# An antibody Fv against an Acinetobacter head decoration protein

The target is the head decoration protein from Acinetobacter: MVKSYVKKQVTSDWLAEELDGNHRPSRENVIIAVDQSLVDGQVVSYNSNKEIQAYSGAVSEVAAGIYTGKSVTTDSSNTANGVIVARIAKVVAENLVFKDGLTAGQEAAALDDLAKINITLVRLAYLA

The starting Fv, with heavy and light chains each numbered sequentially: VH: EVQLVESGGGLVQPGGSLRLSCAASEFTVSSYIMSWVRQAPGKGLEWVSVIYPHILTFYADSVKGRFTISRDSSKNTLYLQMNSLRAEDTAVYYCARTNRYGNSNYWGQGTLVTVSS VL: DIQMTQPPSPLFASVGDRVTITCRASQSVSIHVAWYQQKPGKAPKLLIYKSSNLQSGVPSRFSGSGSETEFTLTISSLQPDDFATYYCQQSYDFSTTFGQGTKVEIK

Here is the predicted structure of the unmutated complex.
């Protein structure tokens, strides 16, 4: 993926549509695991403690959503609070952020997981 | 042990259609990334298509719009529907179970498709 | 598409030789190169993934190295079972591509 996506500044660059509602029904409040560095648009998964980590593409890893908000870094001792888009949304796949070093196949596996929870892909103006 | 058995190859005229099947054993096809890879006689390997566990599919540009990858969970079988066949589609077609790194670590024996006038 | 270029076939070698097969990518693919062995009439067999990781069940005489655009498969001491065609594969891109193959032949 092009590294320019790592420097995305705002959620509206990747979040095309989400459920309407005062409480933001597509979003979920989460705990971000230790030793994480997440940016707006980062694809994430839950670890075994049900805390959010950057999606790493490991064999049984299931993508759980997309981090929204200001860049956050956690150290080895402390978690942080955060928000993810966890359901029923339309996203611009090319503007999502993945951990460095993933193959296109690992990224697609994550997007396939997101589709199962109704986070669907919208390409730029013309869909192929 | 994991086994993949392709079938459905044969001789077909240009413009014709053929459906390849890949029966899997010892694992559930719908839970894994599955691919078709082909090899023209005397030539190298060429990726054709991939299907992901939920909904995503991708195709090589050379077959996009003509080939469709699918599966039937009740039969534990992967399919490749090939339409508008051309001479350059002549190849042995392998089905494979593909890991998340994009590498195929289980392969069938292959089935030959010959497209000839 | 990312082109993977292997040296022309065949590569002649004797049992006991150290054999090195190279593969060049037309652009960076990080470490996402795999190596396959294929014998006539058989399906390919995965040997090496992620440039240097040995697939389970593959003899330790096989090794891989490289990153970005230059990759190498090495057979430290060629055995009779190793006369085959070897393919590299990049899987960094969806349009995964293979090299054209390097056939290792006797002498």
């Amino acid at each position: 993926m092009v590294k320019s996506y790592v420097k995305k500044q705002v959620t509206s660059d990747w979040l095309a549509e989400e459920l309407d509602g005062n409480h933001r029904p597509s979003r979920e409040n989460v705990i971000i695991a230790v030793d994480q560095s997440l940016v707006d648009g980062q694809v994430v998964s839950y670890n075994s403690n049900k805390e959010i980590q950057a999606y790493s593409g490991a064999v049984s890893e299931v993508a759980a959503g997309i981090y929204t908000g200001k860049s956050v870094t956690t150290d080895s001792s402390n978690t942080a609070n955060g928000v993810i888009v966890a359901r029923i949304a339309k996203v611009v796949a090319e503007n999502l952020v993945f951990k460095d070093g993933l193959t296109a196949g690992q990224e697609a596996a994550a997007l396939d997981d997101l589709a199962k929870i109704n986070i669907t892909l919208v390409r730029l103006a013309y869909l192929a | 042990e994991v086994q993949l058995v392709e079938s459905g190859g044969g001789l077909v005229q240009p413009g014709g259609s053929l459906r390849l099947s890949c029966a899997a054993s010892e694992f559930t096809v719908s839970s894994y990334i599955m691919s078709w890879v082909r090899q023209a006689p005397g030539k190298g390997l060429e990726w054709v298509s991939v299907i992901y566990p939920h909904i995503l599919t991708f195709y090589a540009d050379s077959v996009k719009g003509r080939f469709t990858i699918s599966r039937d969970s009740s039969k534990n079988t992967l399919y490749l529907q090939m339409n508008s066949l051309r001479a350059e589609d002549t190849a042995v077609y392998y089905c494979a179970r593909t890991n998340r790194y994009g590498n195929s670590n289980y392969w069938g024996q292959g089935t030959l498709v010959t497209v000839s006038s | 598409d990312i082109q993977m270029t292997q040296p022309p076939s065949p590569l002649f070698a004797s049992v006991g030789d150290r054999v090195t097969i190279t593969c060049r990518a037309s652009q960076s693919v990080s470490i996402h190169v795999a190596w396959y062995q294929q014998k006539p009439g058989k399906a390919p067999k995965l040997l090496i993934y992620k440039s240097s990781n040995l697939q389970s069940g593959v003899p330790s005489r096989f090794s891989g190295s490289g990153s970005e655009t230059e990759f190498t498969l090495t057979i430290s001491s060629l055995q009779p079972d190793d006369f085959a065609t070897y393919y590299c594969q990049q899987s960094y891109d969806f349009s995964t591509t293979f090299g054209q193959g390097t056939k290792v032949e006797i002498k």

All structures and binding outcomes here come from a prediction model, not from measurement.

## Heavy-chain loops along the target helix

The first variant changes four heavy residues: Y to G at position 52, L to F at 56, R to V at 100 and Y to P at 101. In the starting design, our initial reference, Y52 hydrogen-bonds to the backbone of target G105 and lies against target A108, A109 and D112. L56 meets target A108, L111 and D112. R100 hydrogen-bonds to target Y55 and the backbone of A58, E61 and Q106, and Y101 leans on target Q106.

Predicted binding is far weaker, and the model cannot place the antibody reliably. Losing both a ring and a long polar side chain could be costly, but the four effects cannot be separated.

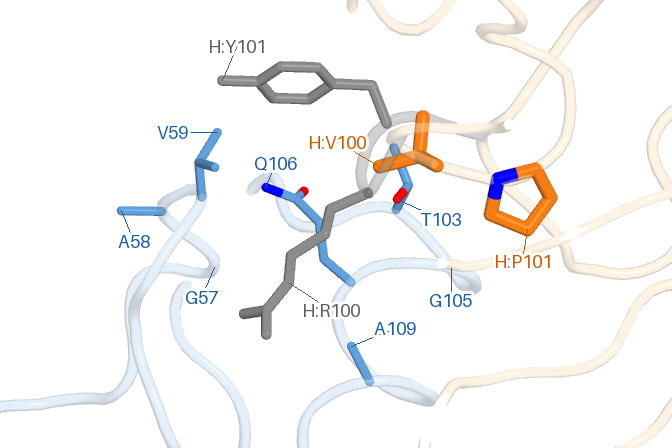
Heavy R to V at 100 and Y to P at 101, overlaid on the reference pose near target A58, V59 and Q106, with old side chains gray, new ones orange and target residues blue. Here and below, any dashes link polar atoms that lie close in one sampled model; the discussion ignores those that don't recur across predictions.

Next comes heavy Y to F at position 52 alone, removing the hydroxyl from the ring near target G105. The variant ranks lower, and its pose is uncertain. The hydrogen bond to G105 may help in this background.

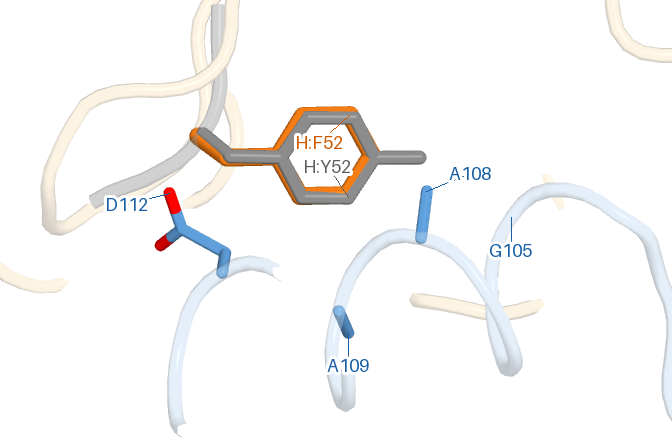
Heavy Y to F at 52, with target G105, A108, A109 and D112.

Another variant combines heavy Y to H at position 52, F to Y at 58, R to S at 100 and Y to W at 101. F58 rests on target A108, and the others have the contacts described above. It comes out far behind in the prediction, with no dependable pose. Serine is probably too short to replace arginine's bonds to the target loop, though any of the four could contribute.

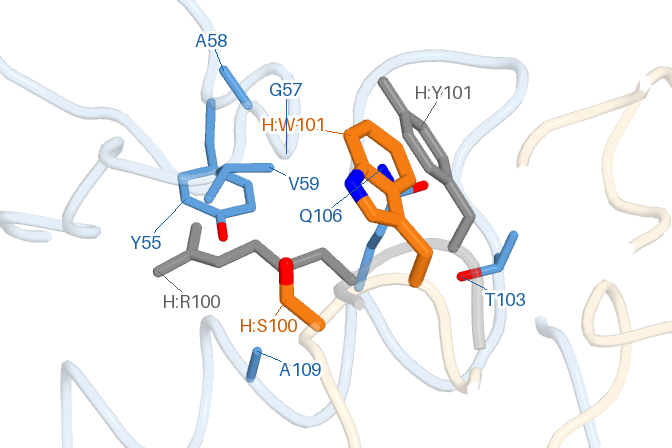
Heavy R to S at 100 and Y to W at 101, with target Y55, A58, V59 and Q106.

Heavy I55 touches target A115 and bonds through its backbone to target D112. Changing I to H at position 55 decreases predicted affinity. The pose is unclear, so it is only a guess that a ring fits this part of CDR-H2 poorly.

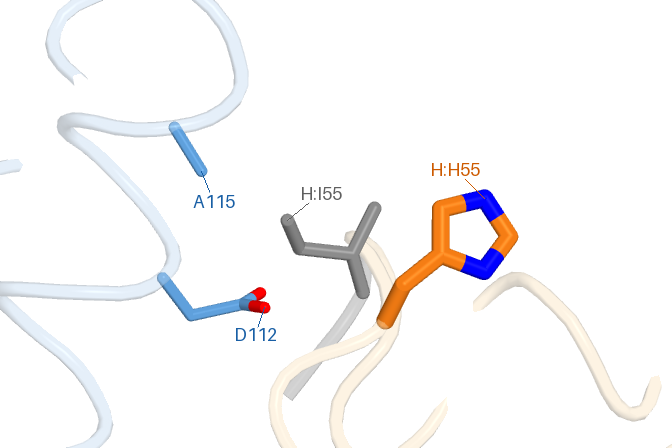
Heavy I to H at 55, with target D112 and A115.

Heavy Y to K at position 52 swaps the ring over target A108, A109 and D112 for a flexible, positive side chain. This is predicted to be very damaging, and no reliable placement emerges. Lysine could in principle pair with D112, but it probably covers the alanines less well than a flat ring.

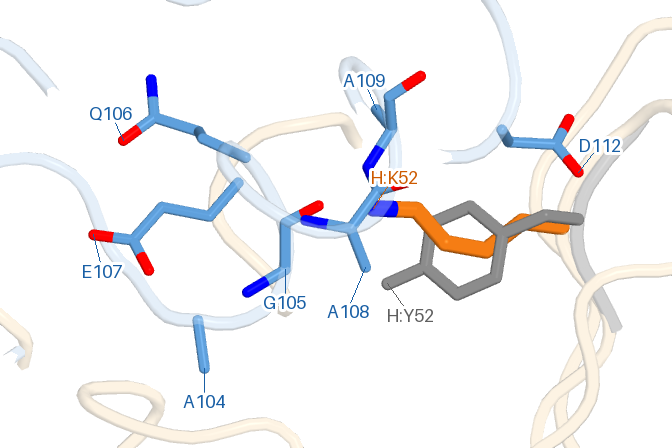
Heavy Y to K at 52, overlaid on the reference pose near target G105, A108, A109 and D112.

## The light chain and neighboring heavy loops

Heavy I to Y at position 55 and Y to H at 101, which face target A115 and Q106 respectively, now accompany light H to L at 32 and S to Y at 91. Light H32 bonds to the backbone of target G101 and touches T103, while light S91 only grazes target T103 and A104. The variant ranks far lower, without a trustworthy pose. Crowding by the new tyrosines is one possibility, but neither is tested alone.

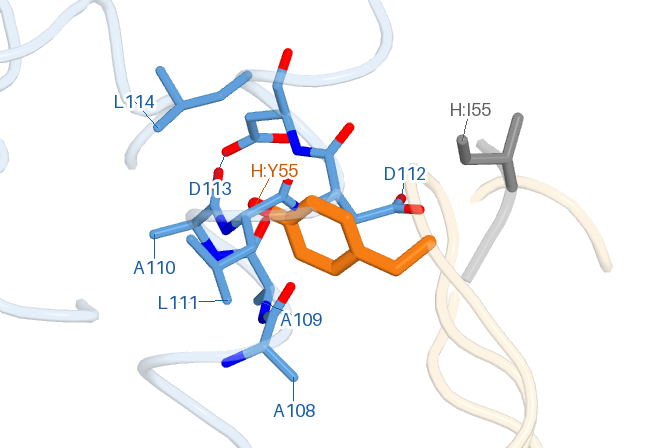
Heavy I to Y at 55, overlaid on the reference pose near target L111, D112 and D113.

The following variant carries heavy P to R at position 53, I to Q at 55 and Y to G at 101, plus light F to L at 94. Heavy P53 brushes target D112, I55 and Y101 are as before, and light F94 covers target A104 and A108. Predicted affinity falls steeply, and the binding geometry is unresolved, so contacts cannot explain the loss.

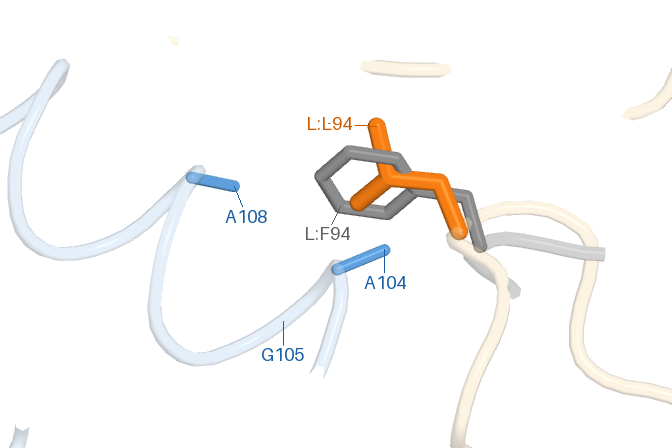
Light F to L at 94, with target A104, G105 and A108.

Light S to G at position 91 removes the small side chain skimming target T103 and A104. Predicted binding is stronger, and this variant becomes the reference.

G91 itself only brushes target T103. Heavy R100, however, gains a bond to the backbone of target G57 and closer contact with Q106, while losing its bond to E61. Light Y92 now meets target T103. Glycine may give the neighboring loops room to settle.

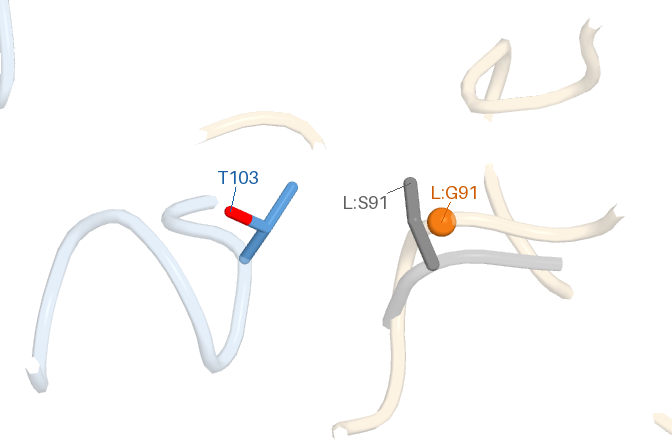
Light S to G at 91, with target T103.

## Heavy position 100 and the target loop

Heavy R to K at position 100 keeps the positive charge but shrinks the group carrying it. In the reference, arginine bonds to target Y55 and the backbone of G57 and A58, and lies along target Q106 and A109. The substitution is predicted to be advantageous and is carried forward.

Lysine keeps the bonds to Y55 and A58, trades G57 for the backbone of target V59 and E61, and nestles against A58 and V59. Its main chain still bonds to target T103 and Q106, although light Y92 loses contact with T103. A compact ammonium group probably suits this cluster of backbone oxygens better than arginine's broad, flat tip.

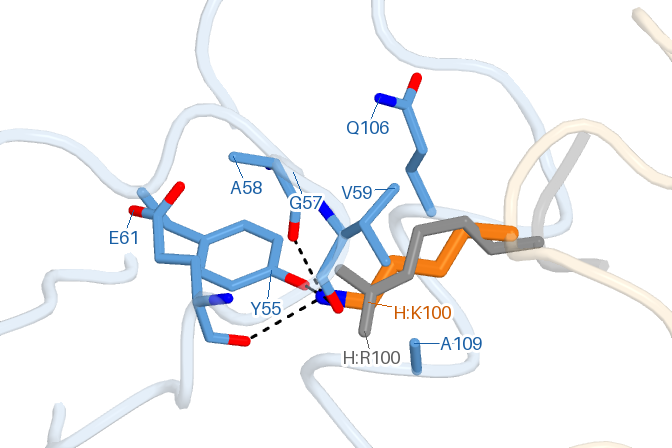
Heavy R to K at 100, with target Y55, G57, A58, V59 and E61.

## CDR-H2 and CDR-L3 on the helix face

Heavy Y to F at position 52 returns, together with heavy I to G at 55, light Y to K at 92 and light F to I at 94. Heavy Y52 and I55 contact target G105 and A115, among other residues. Light Y92 shares a backbone hydrogen bond with target A104, and F94 covers target A104 and A108. The variant comes out ahead in the prediction, and all four substitutions enter the reference.

Heavy F52 loses the G105 bond but still covers target A108, A109 and D112. Heavy G55 and light K92 keep their backbone bonds, and light I94 retains only target A104. Heavy H54 gains hydrogen bonds to both the side chain and backbone of target D112, while heavy L56 leaves target L111. CDR-H2 may sit better around D112, but no single substitution can take the credit. Since F52 ranks lower on its own, its companions apparently offset or alter its effect.

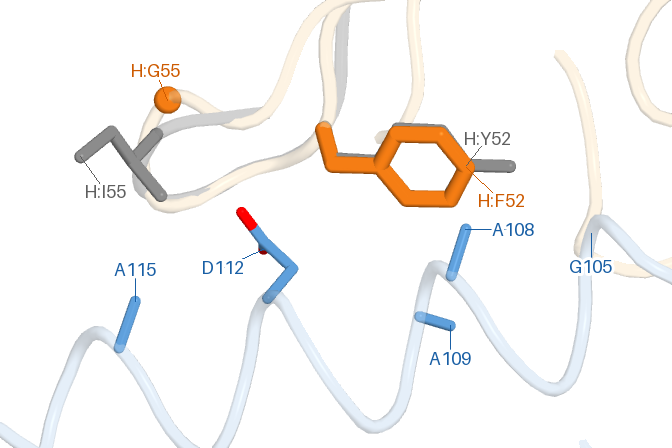
Heavy Y to F at 52 and I to G at 55, with target G105, A108, D112 and A115.

The next variant has heavy G to N at position 55, L to V at 56 and F to L at 58, with light K to R at 92. Heavy G55 and L56 bond through their backbones to target D112, L56 and F58 flank target A108, and light K92 bonds to target A104. Predicted binding is much weaker, and the model settles on no convincing pose. The smaller side chains at 56 and 58 might leave A108 exposed, though their effect is not isolated.

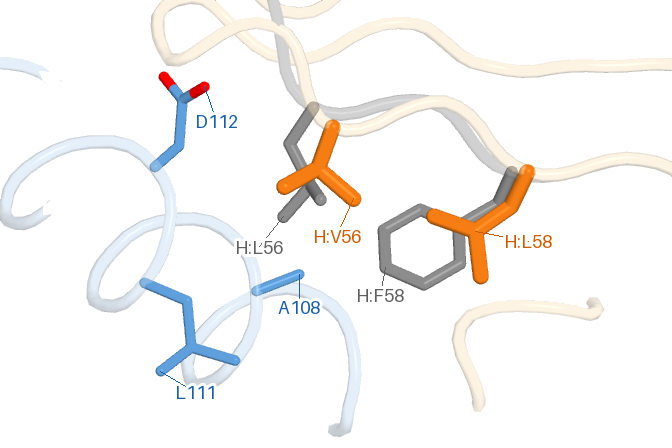
Heavy L to V at 56 and F to L at 58, overlaid on the reference pose near target A108, L111 and D112.

## Heavy-chain contacts near target Q106 and A108

Heavy Y to H at position 101, now alone, puts a smaller ring where tyrosine leans on target Q106. It is predicted to be tolerated, ranking about level, and the reference stays. Histidine keeps that contact, suggesting that tyrosine contributes nothing unique here.

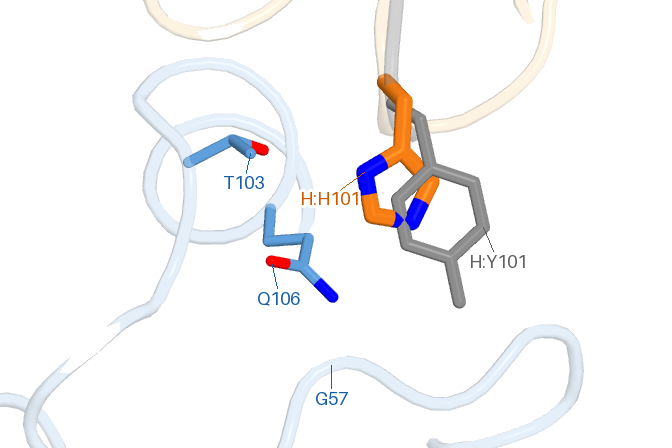
Heavy Y to H at 101, with target G57, T103 and Q106.

Heavy Y to E at position 101 replaces the same ring on target Q106 with an acid. Predicted affinity increases, making this the new reference. Glutamate makes only glancing contact with target T103 and Q106, so the contacts do not explain the gain. A ring seems dispensable at this position.

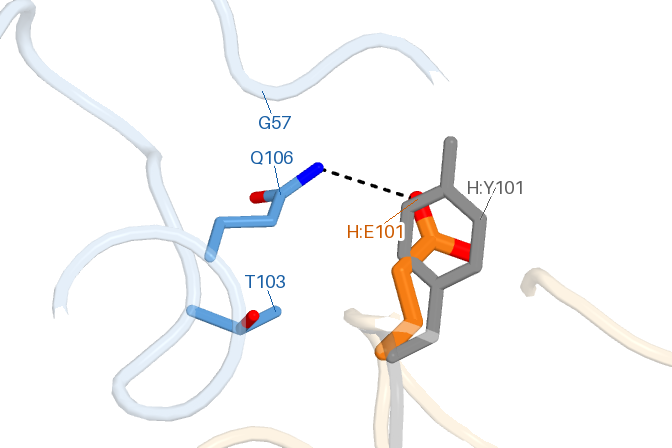
Heavy Y to E at 101, with target G57, T103 and Q106.

Heavy F to K at position 52 removes the ring spanning target A108, A109 and D112. The variant ranks far lower and cannot be placed with confidence. Lysine thus fares badly in both backgrounds, which supports the inference that this patch prefers a broad aromatic surface.

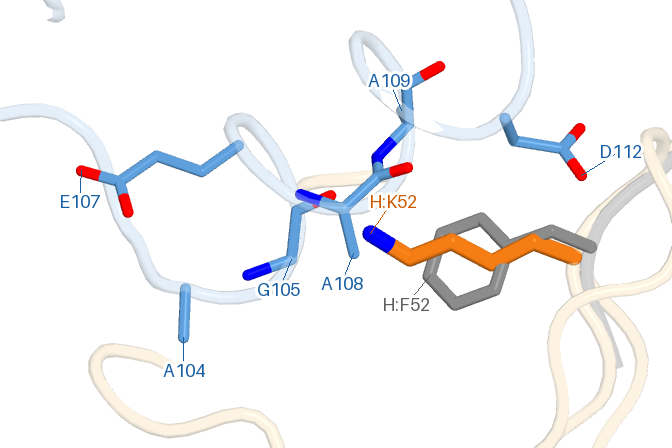
Heavy F to K at 52, overlaid on the reference pose near target A108, A109 and D112.

## What this target wants

The best design carries heavy F52, G55, K100 and E101 with light G91, K92 and I94. Its predicted binding is far stronger than that of the start, and its interface is modelled with confidence.

Its sequence is: VH: EVQLVESGGGLVQPGGSLRLSCAASEFTVSSYIMSWVRQAPGKGLEWVSVIFPHGLTFYADSVKGRFTISRDSSKNTLYLQMNSLRAEDTAVYYCARTNKEGNSNYWGQGTLVTVSS VL: DIQMTQPPSPLFASVGDRVTITCRASQSVSIHVAWYQQKPGKAPKLLIYKSSNLQSGVPSRFSGSGSETEFTLTISSLQPDDFATYYCQQGKDISTTFGQGTKVEIK

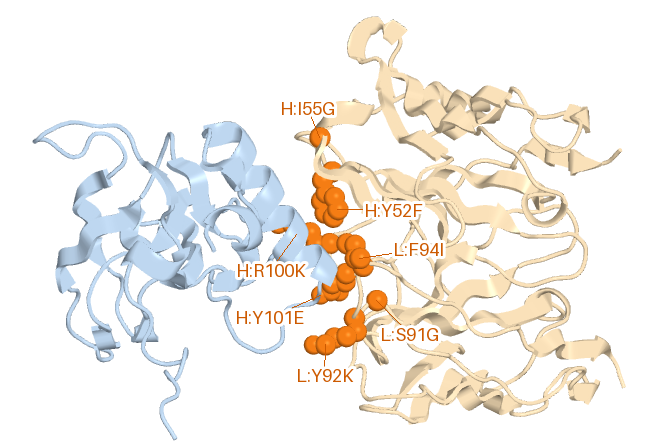
The whole final complex, with the target pale blue, the binder pale orange and side chains that differ from the start as orange spheres.

The predictions favor a binder that covers the target's alanine-rich helix face and hydrogen-bonds at its edges. Heavy 52 needs an aromatic ring over target A108 and A109, supported by the hydrophobic heavy L56 and F58. The backbone of heavy 54 to 56 holds target D112, and glycine at 55 is compatible with that grip. Heavy 100 favors a long, positive side chain, lysine over arginine, reaching target Y55 and the backbone of A58 and E61. Glutamate is the best residue tried at heavy 101.

On the light chain, the predictions favor glycine at 91, while H32 meets target T103, and the backbone of 92 and a hydrophobic residue at 94 hold target A104.

They argue against lysine at heavy 52, histidine at heavy 55, and removing the heavy 52 hydroxyl as a lone change to the starting design. Short side chains at heavy 100 and smaller ones at heavy 56 and 58 also deserve caution, although that evidence comes only from combined substitutions.